Substitutions in an antibody Fv against a DUF551 domain-containing protein

The target is a DUF551 domain-containing protein from Morganellaceae.

Target sequence: MQGANWVKCSEKNPERVKFILFYAGGETHAGWMLEEGCGFYSIKISKWFDYSDVTYWCDLPLPPTPEGE

Starting Fv, with heavy (HC) and light (LC) chains each numbered sequentially: VH: QVQLLQSGAELVRPGASVTLSCKASGYNFAFYPTHWVKQTPVRGLDWIGAFLPFVDHTASNQKVKGRAILTADKSSSTAYMELRSLTSEDSAVYYCTRPGGKPSDTVWGTGTTVTVSS VL: DVLMTQTPLSLPVSLGGQASISCRSSQSLLLGDGYTVLEWYLQKPGQSPKLLIYKGSNRLSGVPDRFSGSGSGTDFTLKISRVETEDLGVYYCFQDLQIPYTFGGGTKLEIK

Predicted structure:
Amino acid sequence: MQGANWVKCSEKNPERVKFILFYAGGETHAGWMLEEGCGFYSIKISKWFDYSDVTYWCDLPLPPTPEGE
Amino acid sequence: QVQLLQSGAELVRPGASVTLSCKASGYNFAFYPTHWVKQTPVRGLDWIGAFLPFVDHTASNQKVKGRAILTADKSSSTAYMELRSLTSEDSAVYYCTRPGGKPSDTVWGTGTTVTVSS
Amino acid sequence: DVLMTQTPLSLPVSLGGQASISCRSSQSLLLGDGYTVLEWYLQKPGQSPKLLIYKGSNRLSGVPDRFSGSGSGTDFTLKISRVETEDLGVYYCFQDLQIPYTFGGGTKLEIK
Repeated sequence: MQGANWVKCSEKNPERVKFILFYAGGETHAGWMLEEGCGFYSIKISKWFDYSDVTYWCDLPLPPTPEGE
Repeated sequence: QVQLLQSGAELVRPGASVTLSCKASGYNFAFYPTHWVKQTPVRGLDWIGAFLPFVDHTASNQKVKGRAILTADKSSSTAYMELRSLTSEDSAVYYCTRPGGKPSDTVWGTGTTVTVSS
Repeated sequence: DVLMTQTPLSLPVSLGGQASISCRSSQSLLLGDGYTVLEWYLQKPGQSPKLLIYKGSNRLSGVPDRFSGSGSGTDFTLKISRVETEDLGVYYCFQDLQIPYTFGGGTKLEIK
């Protein structure tokens, strides 16, 4: 698995309500952005971060291809 | 507007179970966690847990694991908390709350009083 | 568990006076780059709790500037200048950094 391609929120927002990784409070979180300018939800700590507190995001890696497909 | 409407007061016997409901309106229920908080005069506010329908995720206080079951019905936008094996220490006001994407958007229900009579 | 210790439990004040409420956590509430995961709530009699301060010091929209949150790491303070009758009730500090999330024991602000 290669490292994540982090994207600055100032350059491009993630797709709404898509499962992503994001960086907030000096830590990586899994979750989603609700709407541009709203907030990001962290599953790890069950908490919303304000949009302005999130600096980077990236897509989750694609799942491995199931054997025997 | 955004509202959380909680079910009415409950009077129950020790050892029984009760299910409390929290009906949400004014927002997309599936994408927000609903939290449950217990309040007694002596202990104040105690966090019980949260359920997030979008990913079927539960986070809960270990002290109530197995006794407090958190669920939701997305079609009715209703969160549920079942409390099992009730004792007098479960007598309390129970709130549901939904934190917002912005802190100013956080909403609390009106509370449900549960009385466990001996 | 993160233990949240609030003092005092009861705080009588004169109208127009000042109040200071302390909250201590058993573990640091700082995330990796200084983000503080600490909130202050007010519960007025007969009402649900309401958020006042988030991130340790940020006032929610509509909260008067006579409310001031400060502190670092494990020691936090809520100060209220020029106390008014609408400020009376029970104040709680709260952390949602680590499950189980925990509240302080509460501080009842009341008139002398």

All structures and binding changes here are computed predictions that only experiments could confirm.

The first design carries LC L97I, and predicted binding is essentially unchanged. Leucine at this CDR-L3 position only grazes target I45, and isoleucine does the same. Reshaping a hydrophobic side chain with so little contact probably gives the target nothing new. The starting Fv remains the current lead.

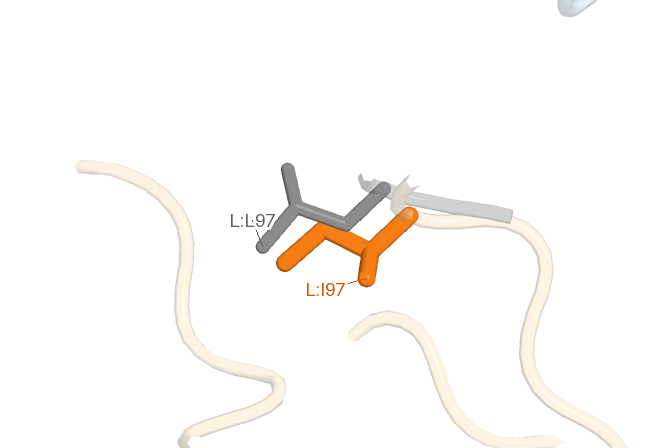
LC L97I is shown with the old side chain in gray and the new one in orange, and no target residue, otherwise blue, is near enough to draw. Each close-up shows one of several predicted models, with close polar atoms joined by dashes; the description keeps to bonds found in a majority of the models.

Combining LC G32Y with LC Y101V reduces predicted binding. In the current lead, LC G32 forms a backbone-to-backbone hydrogen bond with target G25, while LC Y101 rests against target S46 and hydrogen bonds to the backbone of target I45 and S46. The variant cannot be placed reliably on the target, so its contacts are unknown. Valine has no side-chain hydrogen-bonding group, and tyrosine may not fit where glycine approaches so closely, but either substitution could be responsible. Neither is kept.

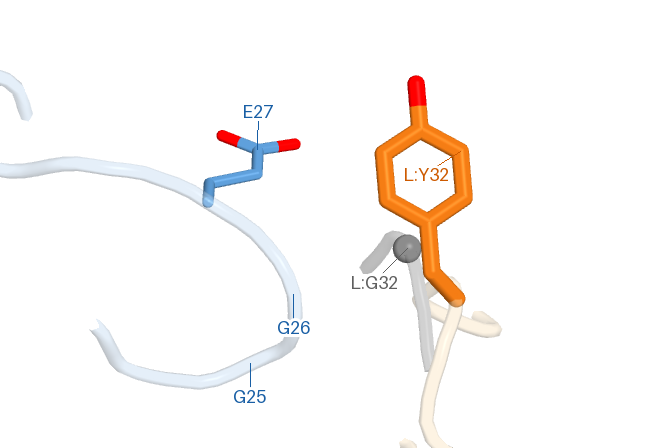
LC G32Y is shown with target G25, G26 and E27.

With HC F54N and LC Y35F, predicted binding stays about level. HC position 54 trades a contact with target W32 for one with target V17. Without its hydroxyl, the ring at LC 35 still meets target G25, F49 and D53 but leaves K47. Other contacts shift too: HC H57 reaches target Y41, for example, as HC P33 loses it. Gains and losses may cancel, and the current lead stands.

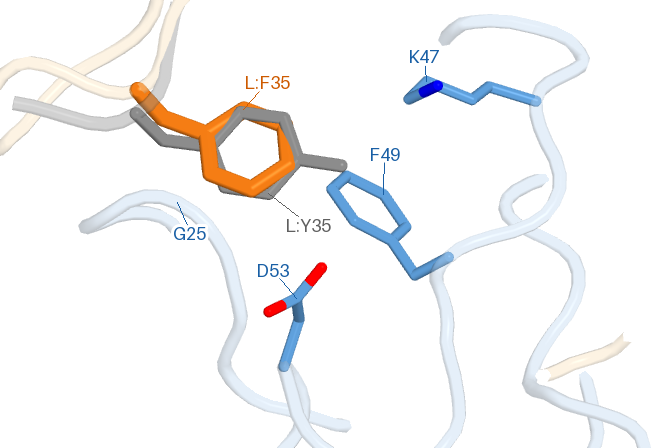
LC Y35F is shown with target G25, K47, F49 and D53.

LC Y101H on its own improves predicted binding. Like tyrosine, histidine lies against target S46 and hydrogen bonds to the backbone of target I45, although the bond to the S46 backbone is gone. Nearby, LC I99 gains contact with target I45, and LC D33 gains a hydrogen bond to the backbone of target G25. A smaller ring that can still hydrogen bond may let the light-chain loops settle more comfortably, despite some contacts lost elsewhere. This design becomes the current lead.

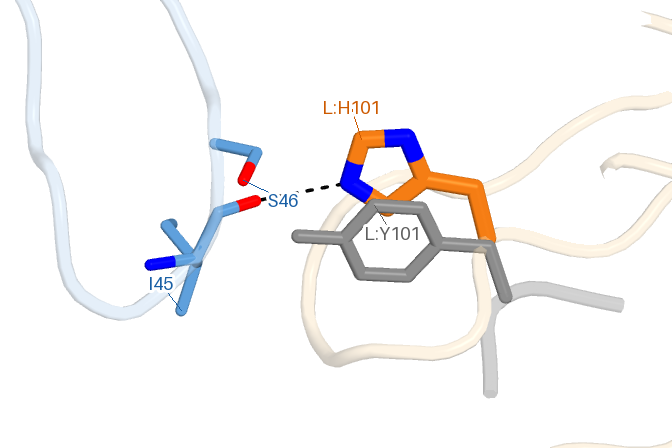
LC Y101H is shown with target I45 and S46.

Adding HC G101P and LC D33W gives improved predicted binding. Glycine at HC 101, in CDR-H3, only skims the target, whereas proline sits against target L34, C38 and W48. Its ring supplies nonpolar surface to a hydrophobic patch and may also stiffen the loop. At LC 33, tryptophan gives up the aspartate's hydrogen bond to the backbone of target G25 and lies against target A24 and G25. This comparison alone cannot divide the credit, and both substitutions join the current lead.

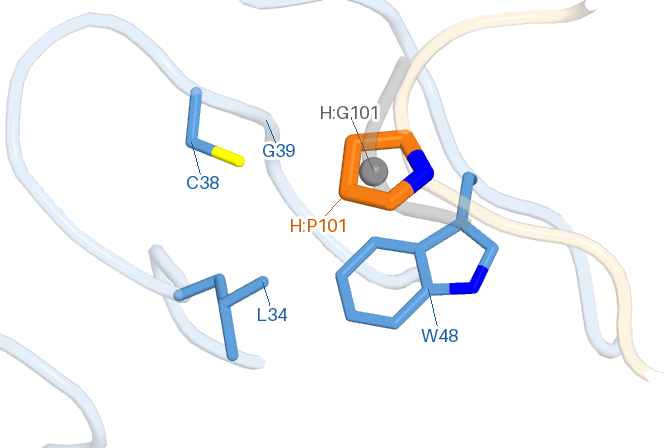
HC G101P is shown with target L34, C38, G39 and W48.

When LC D96Y and LC I99F are introduced together, predicted binding is greatly reduced. LC D96 forms a salt bridge with target K47; tyrosine touches target I45 and K47 but cannot pair with the lysine's charge. Phenylalanine at LC 99 extends that position's contact from target I45 to K44 and S46 as well. The lost salt bridge is a plausible cause, though crowding by two aromatic rings could contribute. Touching more of the target evidently does not guarantee a gain, and the pair is dropped.

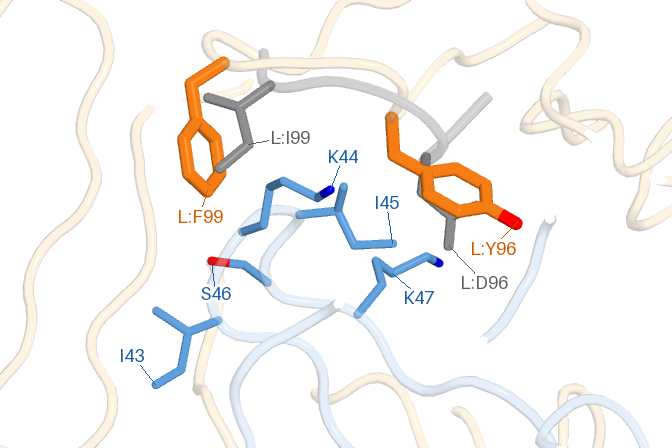
LC D96Y and LC I99F are shown with target I43, K44, I45, S46 and K47.

The design with HC L52D and LC L31D has improved predicted binding. Leucine at HC 52 touches target W32 and Y41, and aspartate keeps only W32. LC 31 meets target G25 before and after. Neither aspartate forms a salt bridge, so their own contacts do not explain the gain. The interface may instead adjust around the smaller side chains: HC P33 now reaches target W32, HC H35 reaches target S46 and LC W33 reaches target G26, while LC Y35 leaves target F49 and D53. Both substitutions enter the current lead, their separate effects unknown.

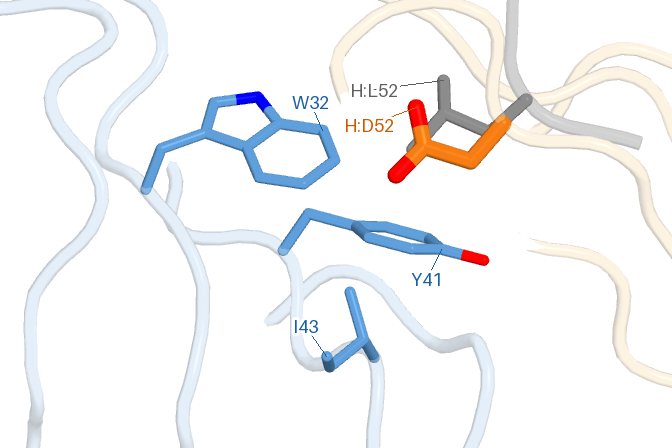
HC L52D is shown with target W32, Y41 and I43.

LC W33D, which restores the original residue, leaves predicted binding about unchanged. In the current lead, the tryptophan spreads over target Y23, A24, G25, G26 and T55. Aspartate covers only target G25 but hydrogen bonds to its backbone, which may compensate. The result suggests that HC G101P supplies more of the earlier joint gain, although the surrounding sequence has since changed. The current lead keeps LC W33.

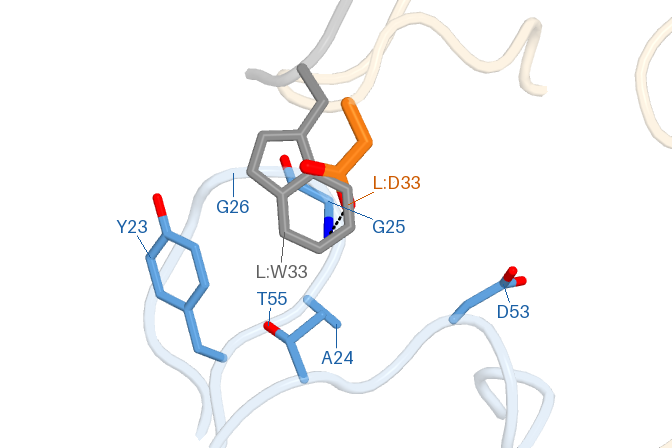
LC W33D is shown with target Y23, A24, G25, G26, D53 and T55.

With HC A50L, predicted binding is reduced. Alanine at this CDR-H2 position is only just within reach of target Y41 and S46. Leucine makes fuller contact with S46, but HC H35 loses its own contact there and HC P33 loses target W32. The larger side chain seems to displace useful neighbors, so alanine is retained.

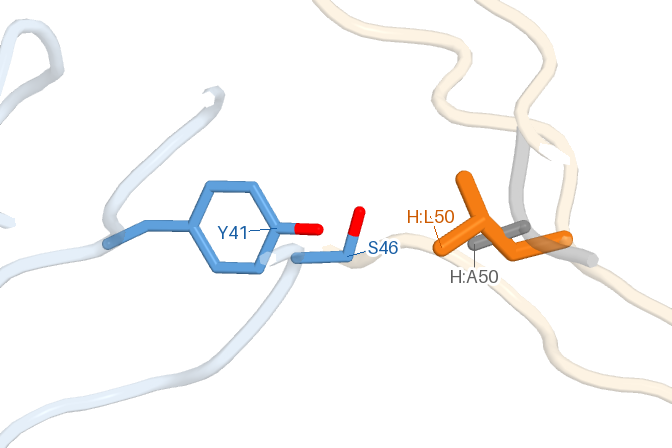
HC A50L is shown with target Y41 and S46.

Pairing HC F31L with LC I99L makes no appreciable difference to predicted binding. Leucine at HC 31 keeps the phenylalanine's contact with target V17 and adds target L34, while leucine at LC 99 meets target I45 just as isoleucine does. Both substitutions preserve hydrophobic contact with hydrophobic partners, which probably explains the tolerance. Neither is carried forward.

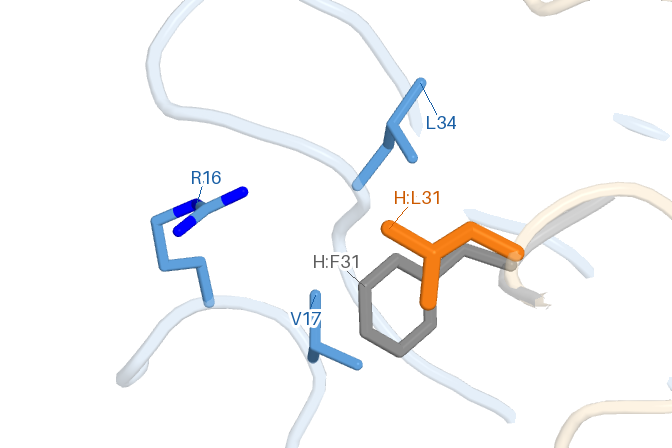
HC F31L is shown with target R16, V17 and L34.

HC F31L alone also leaves predicted binding roughly where it is. Leucine again touches target V17 and L34, where phenylalanine touches only V17. Testing it singly argues against a gain and a loss hiding each other in the previous pair, and suggests that this position does not need an aromatic ring. The current lead stays as it is.

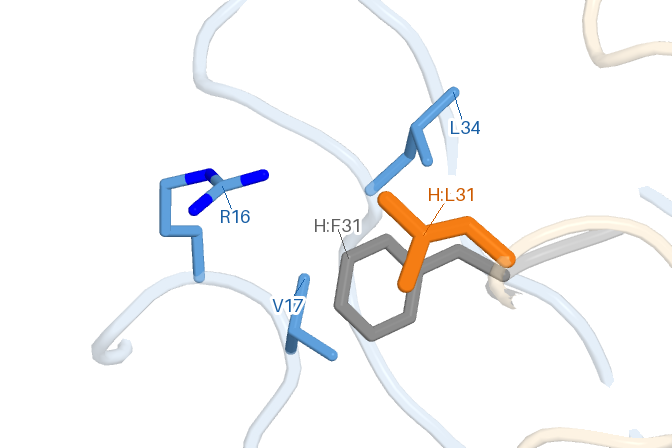
The single substitution HC F31L is shown with target R16, V17 and L34.

For HC H57L together with LC W33D, predicted binding is effectively unchanged. Histidine at HC 57 rests on target I43, which leucine hardly reaches. Aspartate at LC 33 replaces the tryptophan's broad coverage with hydrogen bonds to the backbone of target G25 and G26. Glycines leave their backbone accessible, which may be why this target loop accepts either a flat ring or a small polar group. The I43 contact appears dispensable in this pairing, and neither substitution is adopted.

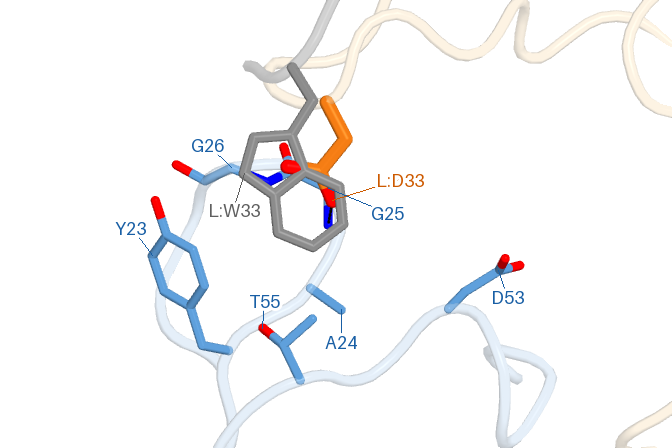
LC W33D is shown beside target Y23, A24, G25, G26, D53 and T55.

HC P33L with LC L97Y sharply reduces predicted binding. HC P33 nestles among the aromatic side chains of target W32, Y41 and W48, and leucine loses W48. Tyrosine at LC 97 stays peripheral, brushing target E27 as well as the I45 that leucine grazes. The contacts make the proline the likelier source of the loss, but the pair cannot establish that. Both substitutions are discarded.

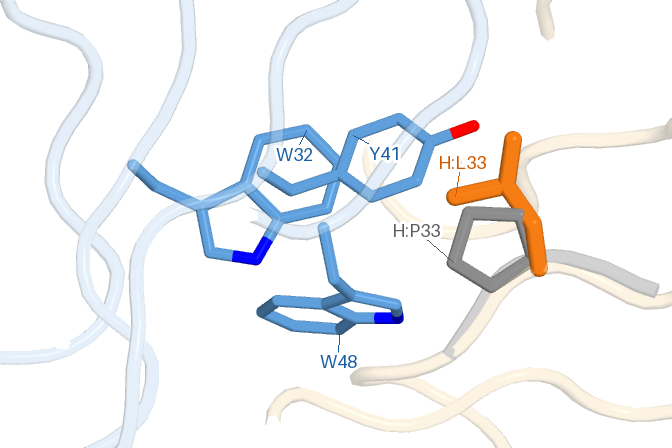
HC P33L is shown with target W32, Y41 and W48.

After HC Y32V and LC I99A, predicted binding holds about steady. Valine at HC 32 maintains the tyrosine's contacts with target L34 and W48, and alanine at LC 99 still touches target I45. Smaller nonpolar side chains apparently suffice at both sites, but they offer no advantage over the current lead and are not kept.

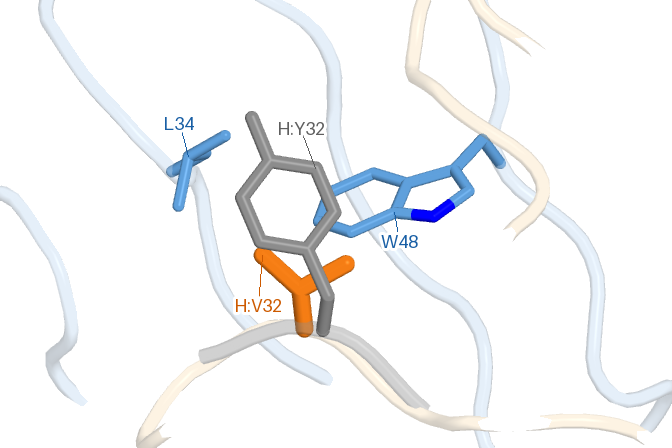
HC Y32V is shown with target L34 and W48.

The single substitution HC P33M reduces predicted binding. Methionine touches the same target residues as proline, W32, Y41 and W48, although HC V55 loses target F19. The direct contacts therefore do not explain the drop. Taken with the design containing HC P33L, it suggests that proline's compact shape or constrained backbone matters more than hydrophobicity alone. The proline stays.

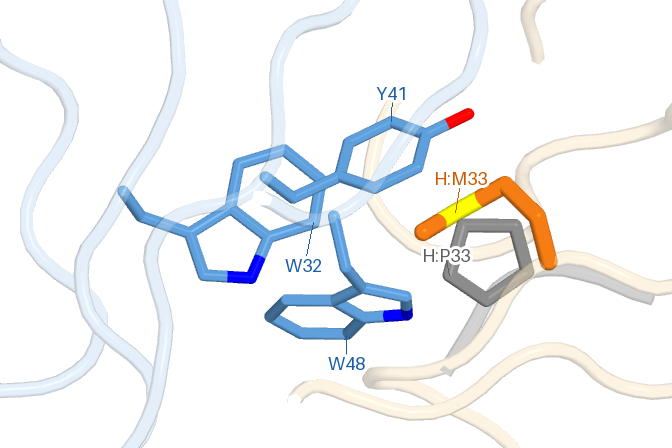
HC P33M is shown with target W32, Y41 and W48.

The best design overall carries HC L52D and G101P with LC L31D, D33W and Y101H. Its predicted binding is greatly improved over the starting Fv, and its interface is modelled with confidence.

Final sequence: VH: QVQLLQSGAELVRPGASVTLSCKASGYNFAFYPTHWVKQTPVRGLDWIGAFDPFVDHTASNQKVKGRAILTADKSSSTAYMELRSLTSEDSAVYYCTRPGPKPSDTVWGTGTTVTVSS VL: DVLMTQTPLSLPVSLGGQASISCRSSQSLLDGWGYTVLEWYLQKPGQSPKLLIYKGSNRLSGVPDRFSGSGSGTDFTLKISRVETEDLGVYYCFQDLQIPHTFGGGTKLEIK

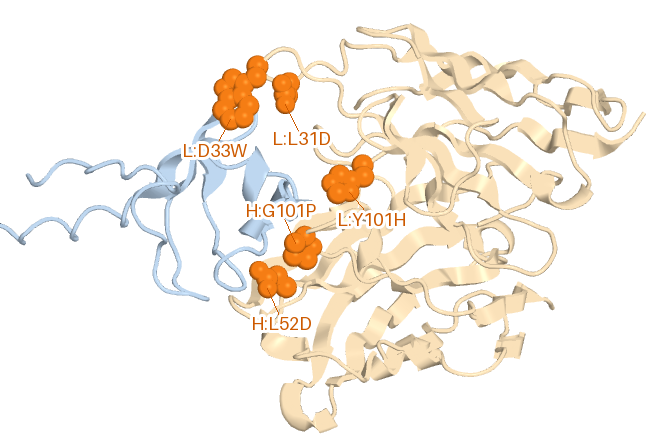
The whole final complex is shown with the target in pale blue, the binder in pale orange and the side chains that differ from the start as orange spheres.

Against this target, the predictions favor compact heavy-chain residues on the hydrophobic surface formed by target W32, L34, Y41 and W48. Proline suits HC 33 and probably HC 101, and alanine is preferred to leucine at HC 50. The modelled interface also includes a backbone hydrogen bond from HC P99 to target W48 and salt bridges from HC K102 to target D50 and from LC K55 to target D53, although no substitution tests these.

On the light chain, the predictions favor histidine at LC 101, hydrogen bonding to the backbone of target I45. They also support keeping an acid at LC 96 opposite target K47 and glycine at LC 32 against target G25, and placing aspartates at LC 31 and HC 52, though this evidence comes from paired substitutions. There is more freedom at LC 33, which accepts tryptophan or aspartate, and at HC 31, HC 32 and LC 99, which accept aliphatic side chains. The changes to avoid are longer side chains at HC 33 and HC 50, aromatic rings at LC 96 and 99 together, and tyrosine at LC 32 combined with valine at LC 101.